# Fitting a four-helix minibinder to ribosomal protein uL10

The target is uL10, a protein of the large ribosomal subunit, here from the Bacteroidota/Chlorobiota group. The binder is a 72-residue minibinder made of four helices. Structures and outcomes alike are computed, not measured: each sequence change is judged by how a structure prediction model rates the interface.

Target sequence: MITKKKKQEIVSNLIEKLKGVQGVYVLDFTGLTVFEAIKLRRAFKQINVKYVVAKNSLIKRALSENAGLNIPDNVFIGPSGLVLSYDDPVAPAKIIKEIFEKDKKPLLKGALLDGQFFDGSKLKELAALPGRQEMMASIVGSLHAPISGIVGSINAVMRDVAYLVEEVAKKKAS

Starting design: SEKEEKLFKIFKELVKEFFGDNAFLFGEEEMDKSFKLFKKMLKEKNGSDDWTIDEIAKTFMKFVIKILTEDD

Folding the sequences together gives this model.
């Protein structure tokens, strides 16, 4: 589906995004609805955390070009979302923990913080690490408040999809 | 067809919302090929052209997982 040229472009873009990262998280988004996935992306965007979805082979290729980013290959089983933090390496863990405890998804497969790898089973410990505590408290409050706002945005997407489907059905019936 | 065009608009919107800034992965050619696959998956599941929002949303996530986990 994707050409060799486009794959090379994806890898180059990932290499650039990996420069200066303080935290790298690998999520398995299997079982998320499209609306839950949109909610997750928006939550990360609000704290200036990049969320990148790409094939595992391309992610692994981009990581191999960055000598300090060693993540075991066995982490890349199943579909992967790559979470990149530049300011606070633990902020994504707190968000992921809150969502996972409620919904049991997405699953953290692994994380790399300051050159040290942590298995996804360490999510609670990672979320407890000291970081930007004032920012984290604000983010958790905003996550709960943006959850209400994110639900509003998800409803808007649903309305747009419903309107388009309904309009096609009406014209077909006519 | 008009129904196909509206489904294509819905598909493009879902791609933009799911991939965010990385929607650049879907140039014109990639978008057309992806939509053809998405349509095929949608028809195989339902057998008709009367799709619910839930069916579209579920098929989109299956499509995403398929294109991200299949071999080149």
């Amino acid at each position: 589906m994707i050409t060799k040229k486009k794959k090379q472009e994806i890898v180059s873009n990932l290499i650039e995004k990996l420069k200066g990262v303080q935290g790298v998280y690998v999520l398995d988004f299997t079982g998320l609805t499209v609306f839950e996935a949109i909610k997750l992306r928006r939550a990360f965007k609000q704290i200036n955390v990049k969320y990148v979805v790409a094939k595992n082979s391309l992610i692994k290729r981009a990581l191999s070009e960055n000598a300090g980013l060693n993540i075991p290959d066995n982490v890349f089983i199943g579909p992967s979302g790559l979470v990149l933090s530049y300011d606070d390496p633990v902020a994504p863990a707190k968000i992921i923990k809150e969502i996972f405890e409620k919904d049991k998804k997405p699953l953290l497969k692994g994380a790399l913080l300051d050159g040290q790898f942590f298995d996804g089973s360490k999510l609670k410990e990672l979320a407890a690490l000291p970081g930007r505590q004032e920012m984290m408290a604000s983010i958790v409050g905003s996550l709960h408040a943006p959850i209400s706002g994110i639900v509003g945005s998800i409803n808007a997407v649903m309305r747009d999809v419903a309107y388009l489907v309904e309009e096609v059905a009406k014209k077909k019936a006519s | 067809s008009e129904k196909e065009e509206k489904l294509f608009k819905i598909f493009k919107e879902l791609v933009k919302e799911f991939f965010g800034d990385n929607a650049f992965l879907f140039g014109e050619e990639e978008m057309d090929k992806s939509f053809k696959l998405f349509k095929k998956m949608l028809k195989e599941k339902n057998g008709s052209d009367d799709w619910t929002i839930d069916e579209i949303a579920k098929t989109f996530m299956k499509f995403v997982i398929k294109i991200l986990t299949e071999d080149d």

In the starting model, the binder's helices 1 and 4 do most of the work. From helix 1, F18 sits against the target's F29, A37 and V53, while E17 forms a salt bridge with R42. From helix 4, M61, V64 and L68 cover a greasy patch around F29, V34 and V53. Helix 2 adds N22, hydrogen-bonded to K17, and L25, resting on I10. At the C-terminal end, D72 pairs with the target's K7 and K55. Each mutant below starts from the best design so far, the incumbent.

## I10V, E17Y, D71Y

This mutant changes two helix 1 residues, I10 and E17, and D71 in the C-terminal loop. It is a poorer predicted binder than the starting design, which stays the incumbent. V10 keeps its contact with the target's V161 but loses L164. Y17 still rests on I38 and V157, without the salt bridge to R42. Residue 71 only grazes K55 either way. The lost charge pairing and the smaller side chain at position 10 may both contribute; the mutant cannot separate them.

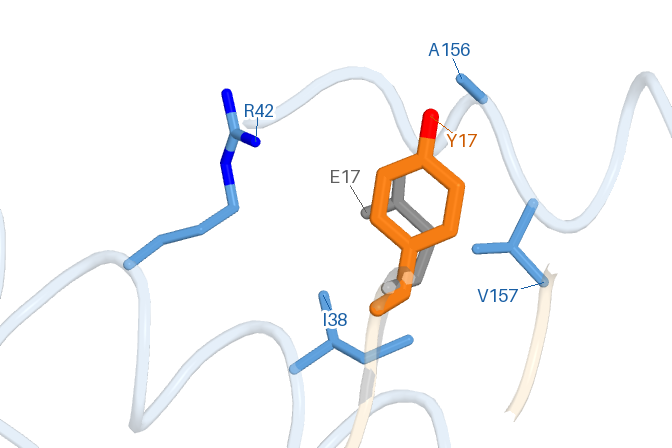
E17Y beside the target's I38, R42, A156 and V157, with the old side chain in gray, the new one in orange and the target's residues in blue. Here and below, any dashes link polar atoms that lie close in one sampled model; the text goes by what most predictions agree on, which may be fewer bonds.

## F18I, S34G, A57F

Here the mutations fall in helix 1 (F18), helix 3 (S34) and helix 4 (A57). As a predicted binder, the mutant is about level with the incumbent, and none of its mutations is kept. I18 loses the side-chain contacts with F29, A37 and V53, though its backbone still hydrogen-bonds to R41. F57 swaps the target's F35 for V34, M158 and V161. The new hydrophobic contacts at position 57 possibly offset those lost at 18.

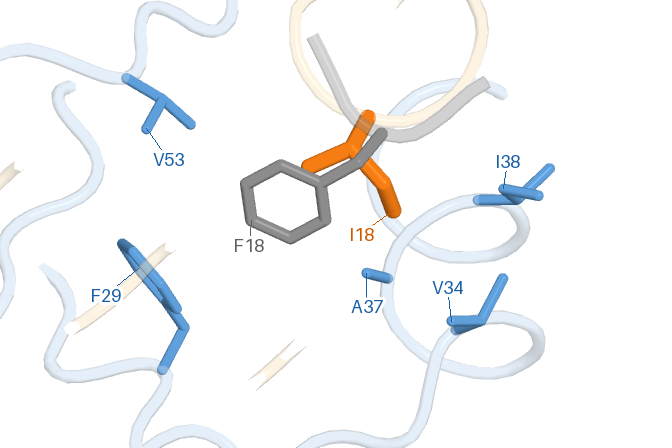
F18I beside the target's F29, V34, A37, I38 and V53.

## N22E, L25Y

Both mutations are in helix 2, facing the target's first helix. The pair is a better predicted binder than the incumbent, and both mutations carry forward. N22 had a hydrogen bond to K17; E22 has a salt bridge with it and also touches V52. Y25 stays on I10, as L25 did. A negative side chain plausibly suits the positive K17, but the two mutations arrive together, so neither can claim the gain.

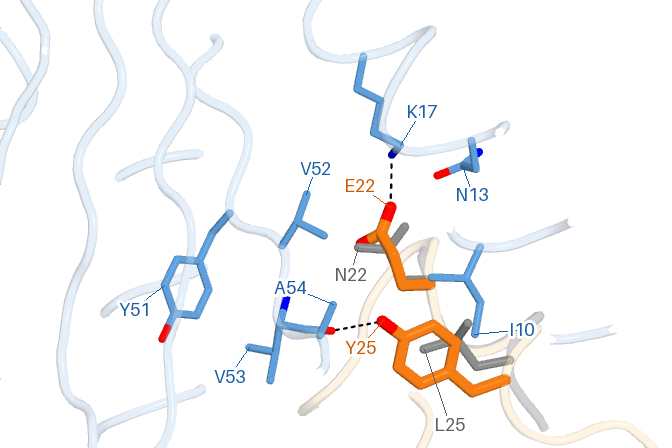
N22E and L25Y beside the target's I10, N13, K17, Y51, V52, V53 and A54.

## L37F, I53S, L68M, E70Y

These mutations touch helix 3 (L37), helix 4 (I53 and L68) and the C-terminal loop (E70). The mutant is neither clearly better nor clearly poorer as a predicted binder, so the incumbent stays. F37 gains a firmer contact with the target's M1, while S53 loses a light one with F35. M68 keeps V53, A54 and K55 but lets go of F29. Position 70 still hydrogen-bonds to K55 through its backbone, which may be why so different a side chain is tolerated there.

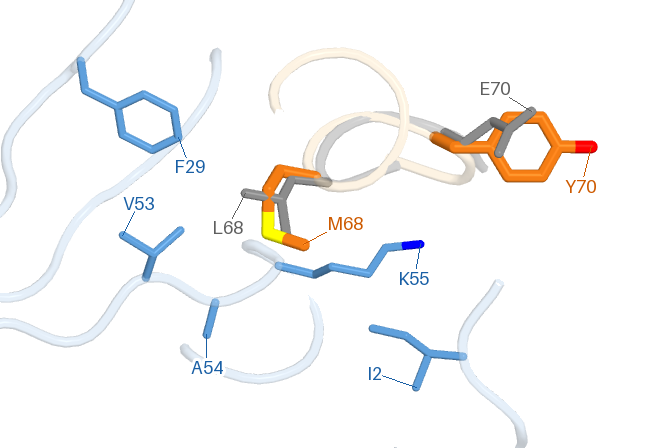
L68M and E70Y beside the target's I2, F29, V53, A54 and K55.

## L14F, N46D

L14 lies in helix 1 against the target's V34; N46 is in a loop away from the target. The change leaves the design about as good a predicted binder as before, and the incumbent is unchanged. F14 keeps V34 and adds F35, a sensible match of greasy and aromatic surfaces, yet the extra contact brings no clear gain. D46, like N46, does not touch the target.

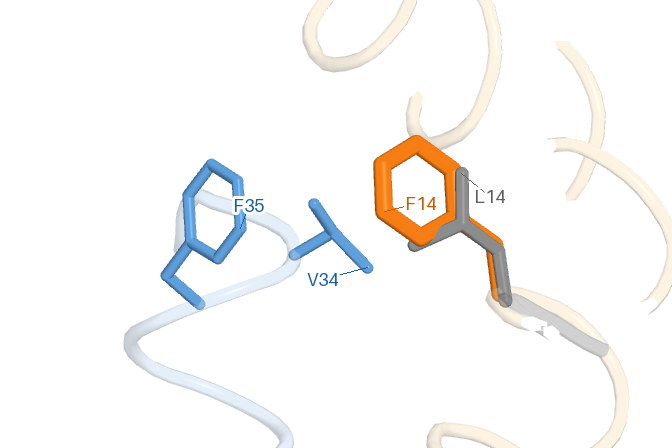
L14F beside the target's V34 and F35.

## D21K, E22N, I67A, L68F

Two mutations sit in helix 2 near the target's K17, and two in helix 4. The result is a poorer predicted binder than the incumbent, which stands. K21 loses the slight contact D21 had with K17, and N22 has a hydrogen bond where E22 had a salt bridge. A67 still meets M1, while F68 loses F29. The whole pose also shifts, and F18 loses F29 too. Replacing two acids beside a lysine, one of them with another lysine, probably weakens the attraction there, although the helix 4 mutations may share the blame.

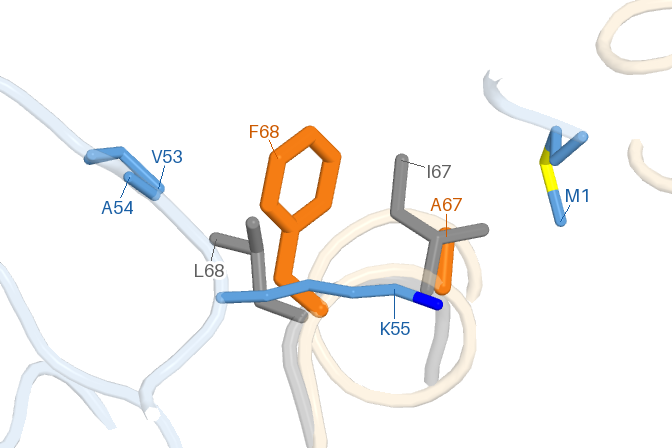
L68F and I67A beside the target's M1, V53, A54 and K55, with the old binder laid onto the new pose.

## E22V, Y25M, L68P

This mutant changes both helix 2 residues facing the target's first helix, along with L68 in helix 4. It is a far poorer predicted binder than the incumbent, which remains in place. The model no longer settles on a reliable arrangement, so the new contacts cannot be read. What is at stake is clear from the incumbent: E22 with K17 and V52, Y25 with I10, and L68 with F29, V53, A54 and K55. Proline generally disrupts helices, so L68P is a likely contributor, but it is not tested alone.

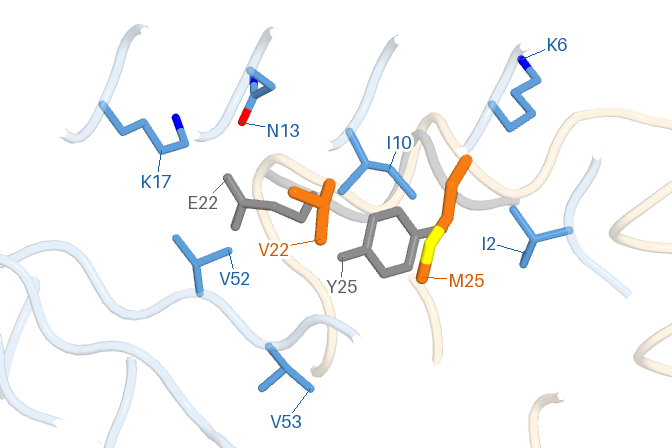
Y25M and E22V beside the target's I2, K6, I10, N13, K17, V52 and V53.

## E2Y, E17L, F24Q

E2 and E17 are in helix 1, and F24 is in helix 2. Together these mutations make a better predicted binder, and all three join the incumbent. Residue 2 touches nothing on the target before or after. At 17, where the incumbent's glutamate now meets only I38, leucine keeps that contact and offers a nonpolar match. Q24 gives up F24's contacts with E9, I10 and N13 and its backbone hydrogen bond to the target's K6, so the contacts do not explain the whole gain. Nearby, Y25 picks up E9 and E30 picks up I2.

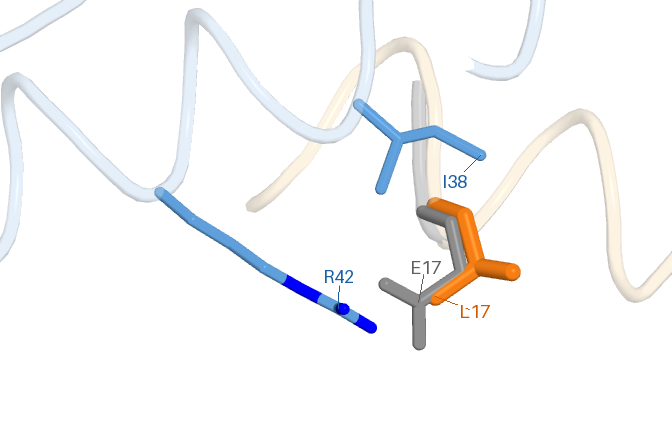
E17L beside the target's I38 and R42.

## K6E, A57G, E70M

The binder's K6 is in helix 1, clear of the target; A57 is in helix 4 and E70 in the C-terminal loop. As a predicted binder the mutant roughly ties with the incumbent, which is retained. E6 still makes no contact. G57 loses F35 and only skims V34, as expected when a side chain is removed. M70 adds the target's M1 while keeping the backbone hydrogen bond to K55. Elsewhere, the binder's E30 gains a salt bridge with the target's K6, while T69 loses G78. Gains and losses seem to balance.

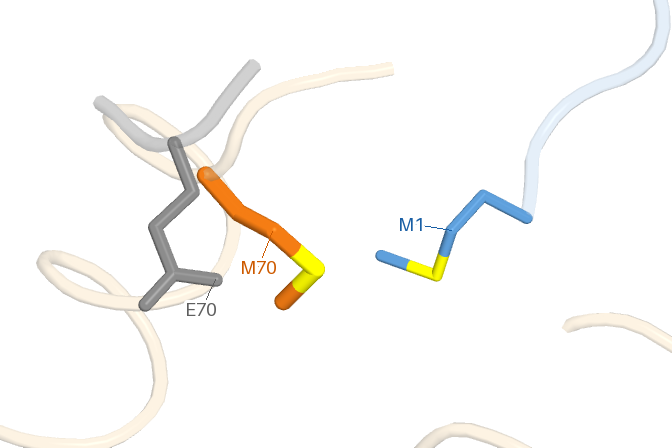
E70M beside the target's M1.

## Y25W, L37V, V64L

One mutation falls in each of helices 2, 3 and 4. The mutant is a poorer predicted binder, so the incumbent holds. W25 reaches more of the target than Y25 does, touching I10, N13, L14, V52 and A54, though it loses E9. V37 settles on M1. L64, by contrast, loses V64's contact with F29. More contact at 25 evidently does not rescue the set; the lost hydrophobic contact at 64 may matter, but the mutations are not separated.

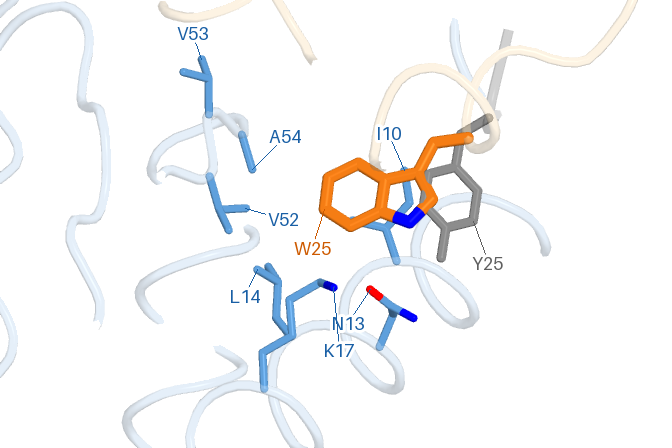
Y25W beside the target's I10, N13, L14, K17, V52, V53 and A54.

## F18Y, G20N, I67H, E70D

F18 and G20 lie at the end of helix 1 and in the loop after it; I67 and E70 are near the C-terminus. This combination is a poorer predicted binder than the incumbent, and nothing carries over. Y18 keeps A37 and V53 and gains V34 but loses F29. N20 makes firmer contact with R41, while F19 loses its backbone hydrogen bond to that residue. H67 loses the one I67's backbone made to K55; D70 keeps its own. A polar hydroxyl group may sit poorly among the greasy residues around position 18.

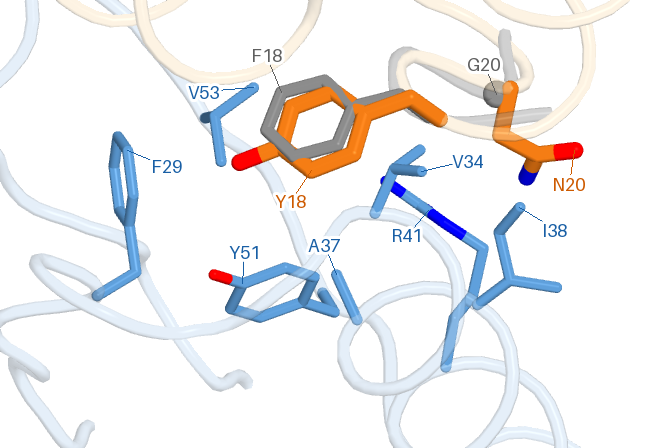
F18Y and G20N beside the target's F29, V34, A37, I38, R41, Y51 and V53, with the old binder laid onto the new pose.

## F18H, K33S, S34G, V64A

Helix 1 changes at F18, helix 3 at K33 and S34, and helix 4 at V64. Again the mutant is a poorer predicted binder, and the incumbent stays put. H18 keeps only its backbone hydrogen bond to R41, losing F29, A37 and V53. A64 loses F29 as well, and S33 largely loses M1. New salt bridges appear, from D21 to K17, E30 to the target's K6 and D50 to K172, but they do not make up the difference. Lost hydrophobic cover around F29 is a reasonable explanation.

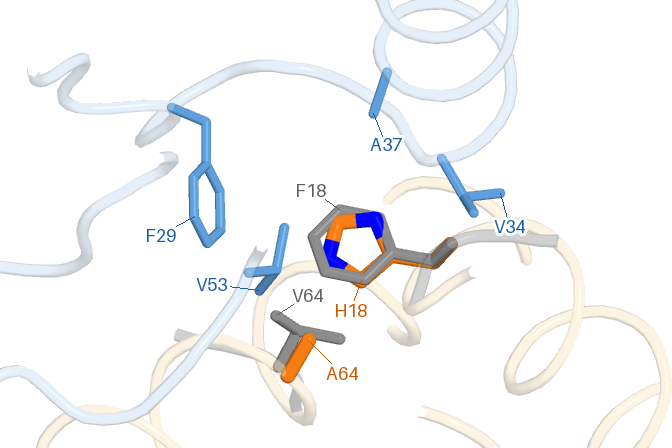
F18H and V64A beside the target's F29, V34, A37 and V53, with the old binder laid onto the new pose.

## L14F, A57G, K62E, T69M

L14F and A57G return, now with two further helix 4 mutations, K62E and T69M. The set is a better predicted binder than the incumbent, and all four mutations are kept. F14 again adds F35 to V34, and G57 again gives up F35. Residue 62 does not touch the target in either form. M69 stays on G78 and P79, where a larger, nonpolar side chain plausibly suits the proline. D21 now pairs with K17, and E30 with the target's K6. No single mutation can be credited.

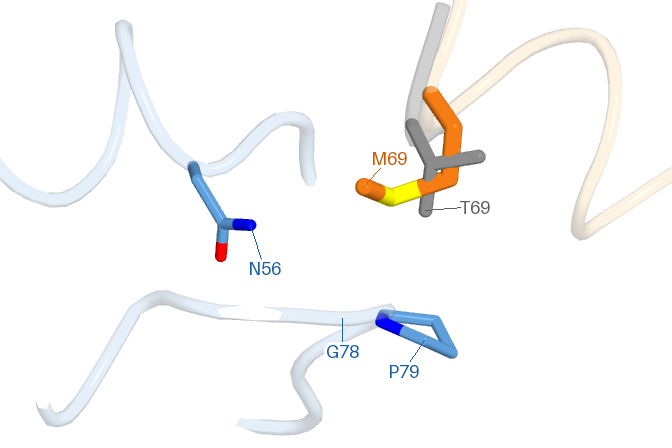
T69M beside the target's N56, G78 and P79.

## F14M, F18H

Both mutations are in helix 1, facing the target's greasy patch. The pair is a poorer predicted binder, leaving the incumbent as it was. M14 keeps V34 but loses F35. H18 holds on to V53 and the backbone hydrogen bond to R41, but not to F29 or A37. Y25 also loses a hydrogen bond to N13, while M61 gains A37. Swapping two aromatic, nonpolar side chains for a flexible one and a more polar one probably costs hydrophobic contact.

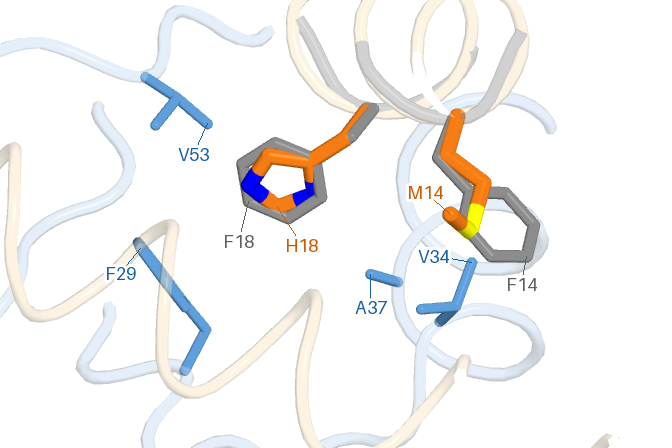
F18H and F14M beside the target's F29, V34, A37 and V53, with the old binder laid onto the new pose.

## F19M, Q24T, M61F, D72S

These mutations span helix 1 (F19), helix 2 (Q24), helix 4 (M61) and the C-terminal loop (D72). The mutant is a far poorer predicted binder, and the incumbent is not replaced. With no dependable placement on the target, its contacts cannot be interpreted. In the incumbent, F19 touches V53, M61 covers F29, T33 and V34, and D72 pairs with K7 and K55. Serine cannot supply D72's negative charge, which may be part of the loss, but the cause is not isolated.

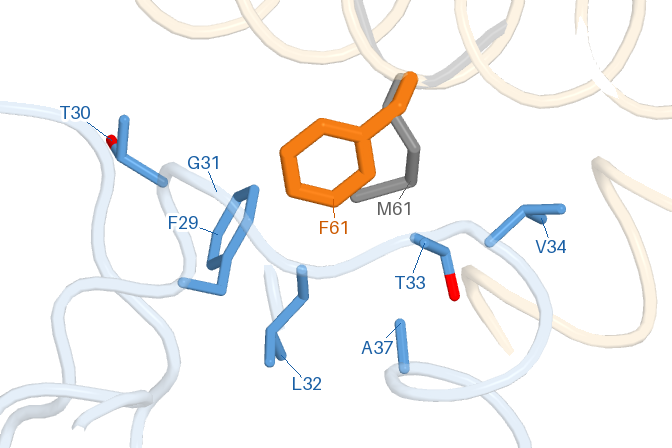
M61F beside the target's F29, T30, G31, L32, T33, V34 and A37, with the mutant laid onto the earlier design's pose.

## The design that stands at the end

The overall best is the design carrying E2Y, L14F, E17L, N22E, F24Q, L25Y, A57G, K62E and T69M. It is a far better predicted binder than the starting design, and its modelled interface is confident.

Final design: SYKEEKLFKIFKEFVKLFFGDEAQYFGEEEMDKSFKLFKKMLKEKNGSDDWTIDEIGKTFMEFVIKILMEDD

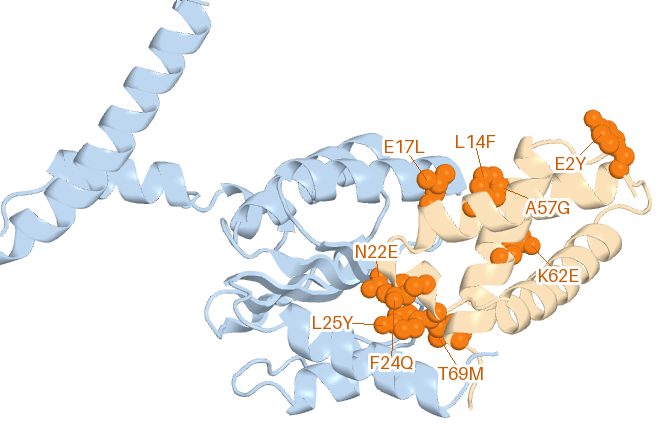
The whole final complex, with the target in pale blue, the binder in pale orange and the side chains that differ from the start as orange spheres.

## What this target wants from a binder

The predictions favor a greasy core flanked by acids. In the core, F18, M61, V64 and L68 cover the target's F29, V34, A37 and V53. Position 18 favors phenylalanine: tyrosine and histidine appear only in poorer mutants, while isoleucine holds level alongside A57F. Valine looks best at 64, since both leucine and alanine lose F29 in poorer sets. At 68, leucine is the safe choice; methionine is tolerated, phenylalanine comes with a poorer result, and proline is best avoided.

Around this core, phenylalanine at 14, leucine at 17 and methionine at 69 all belong to the final design, but their separate worth is unproven, and L14F brings no clear gain when paired only with N46D.

The target's lysines call for negative charge. Glutamate at 22 and aspartate at 21 suit K17, E30 can pair with the target's K6, and D72 with K7 and K55. Lysine at 21 and neutral residues at 22 or 72 appear only in poorer mutants, always in company. Tyrosine at 25 is favored over tryptophan, whose wider contacts come with a poorer prediction. Position 70 is more forgiving, because its backbone makes the key contact. The broad advice is to keep the core nonpolar, keep acids facing the lysines, and not to take more contact as proof of a better binder.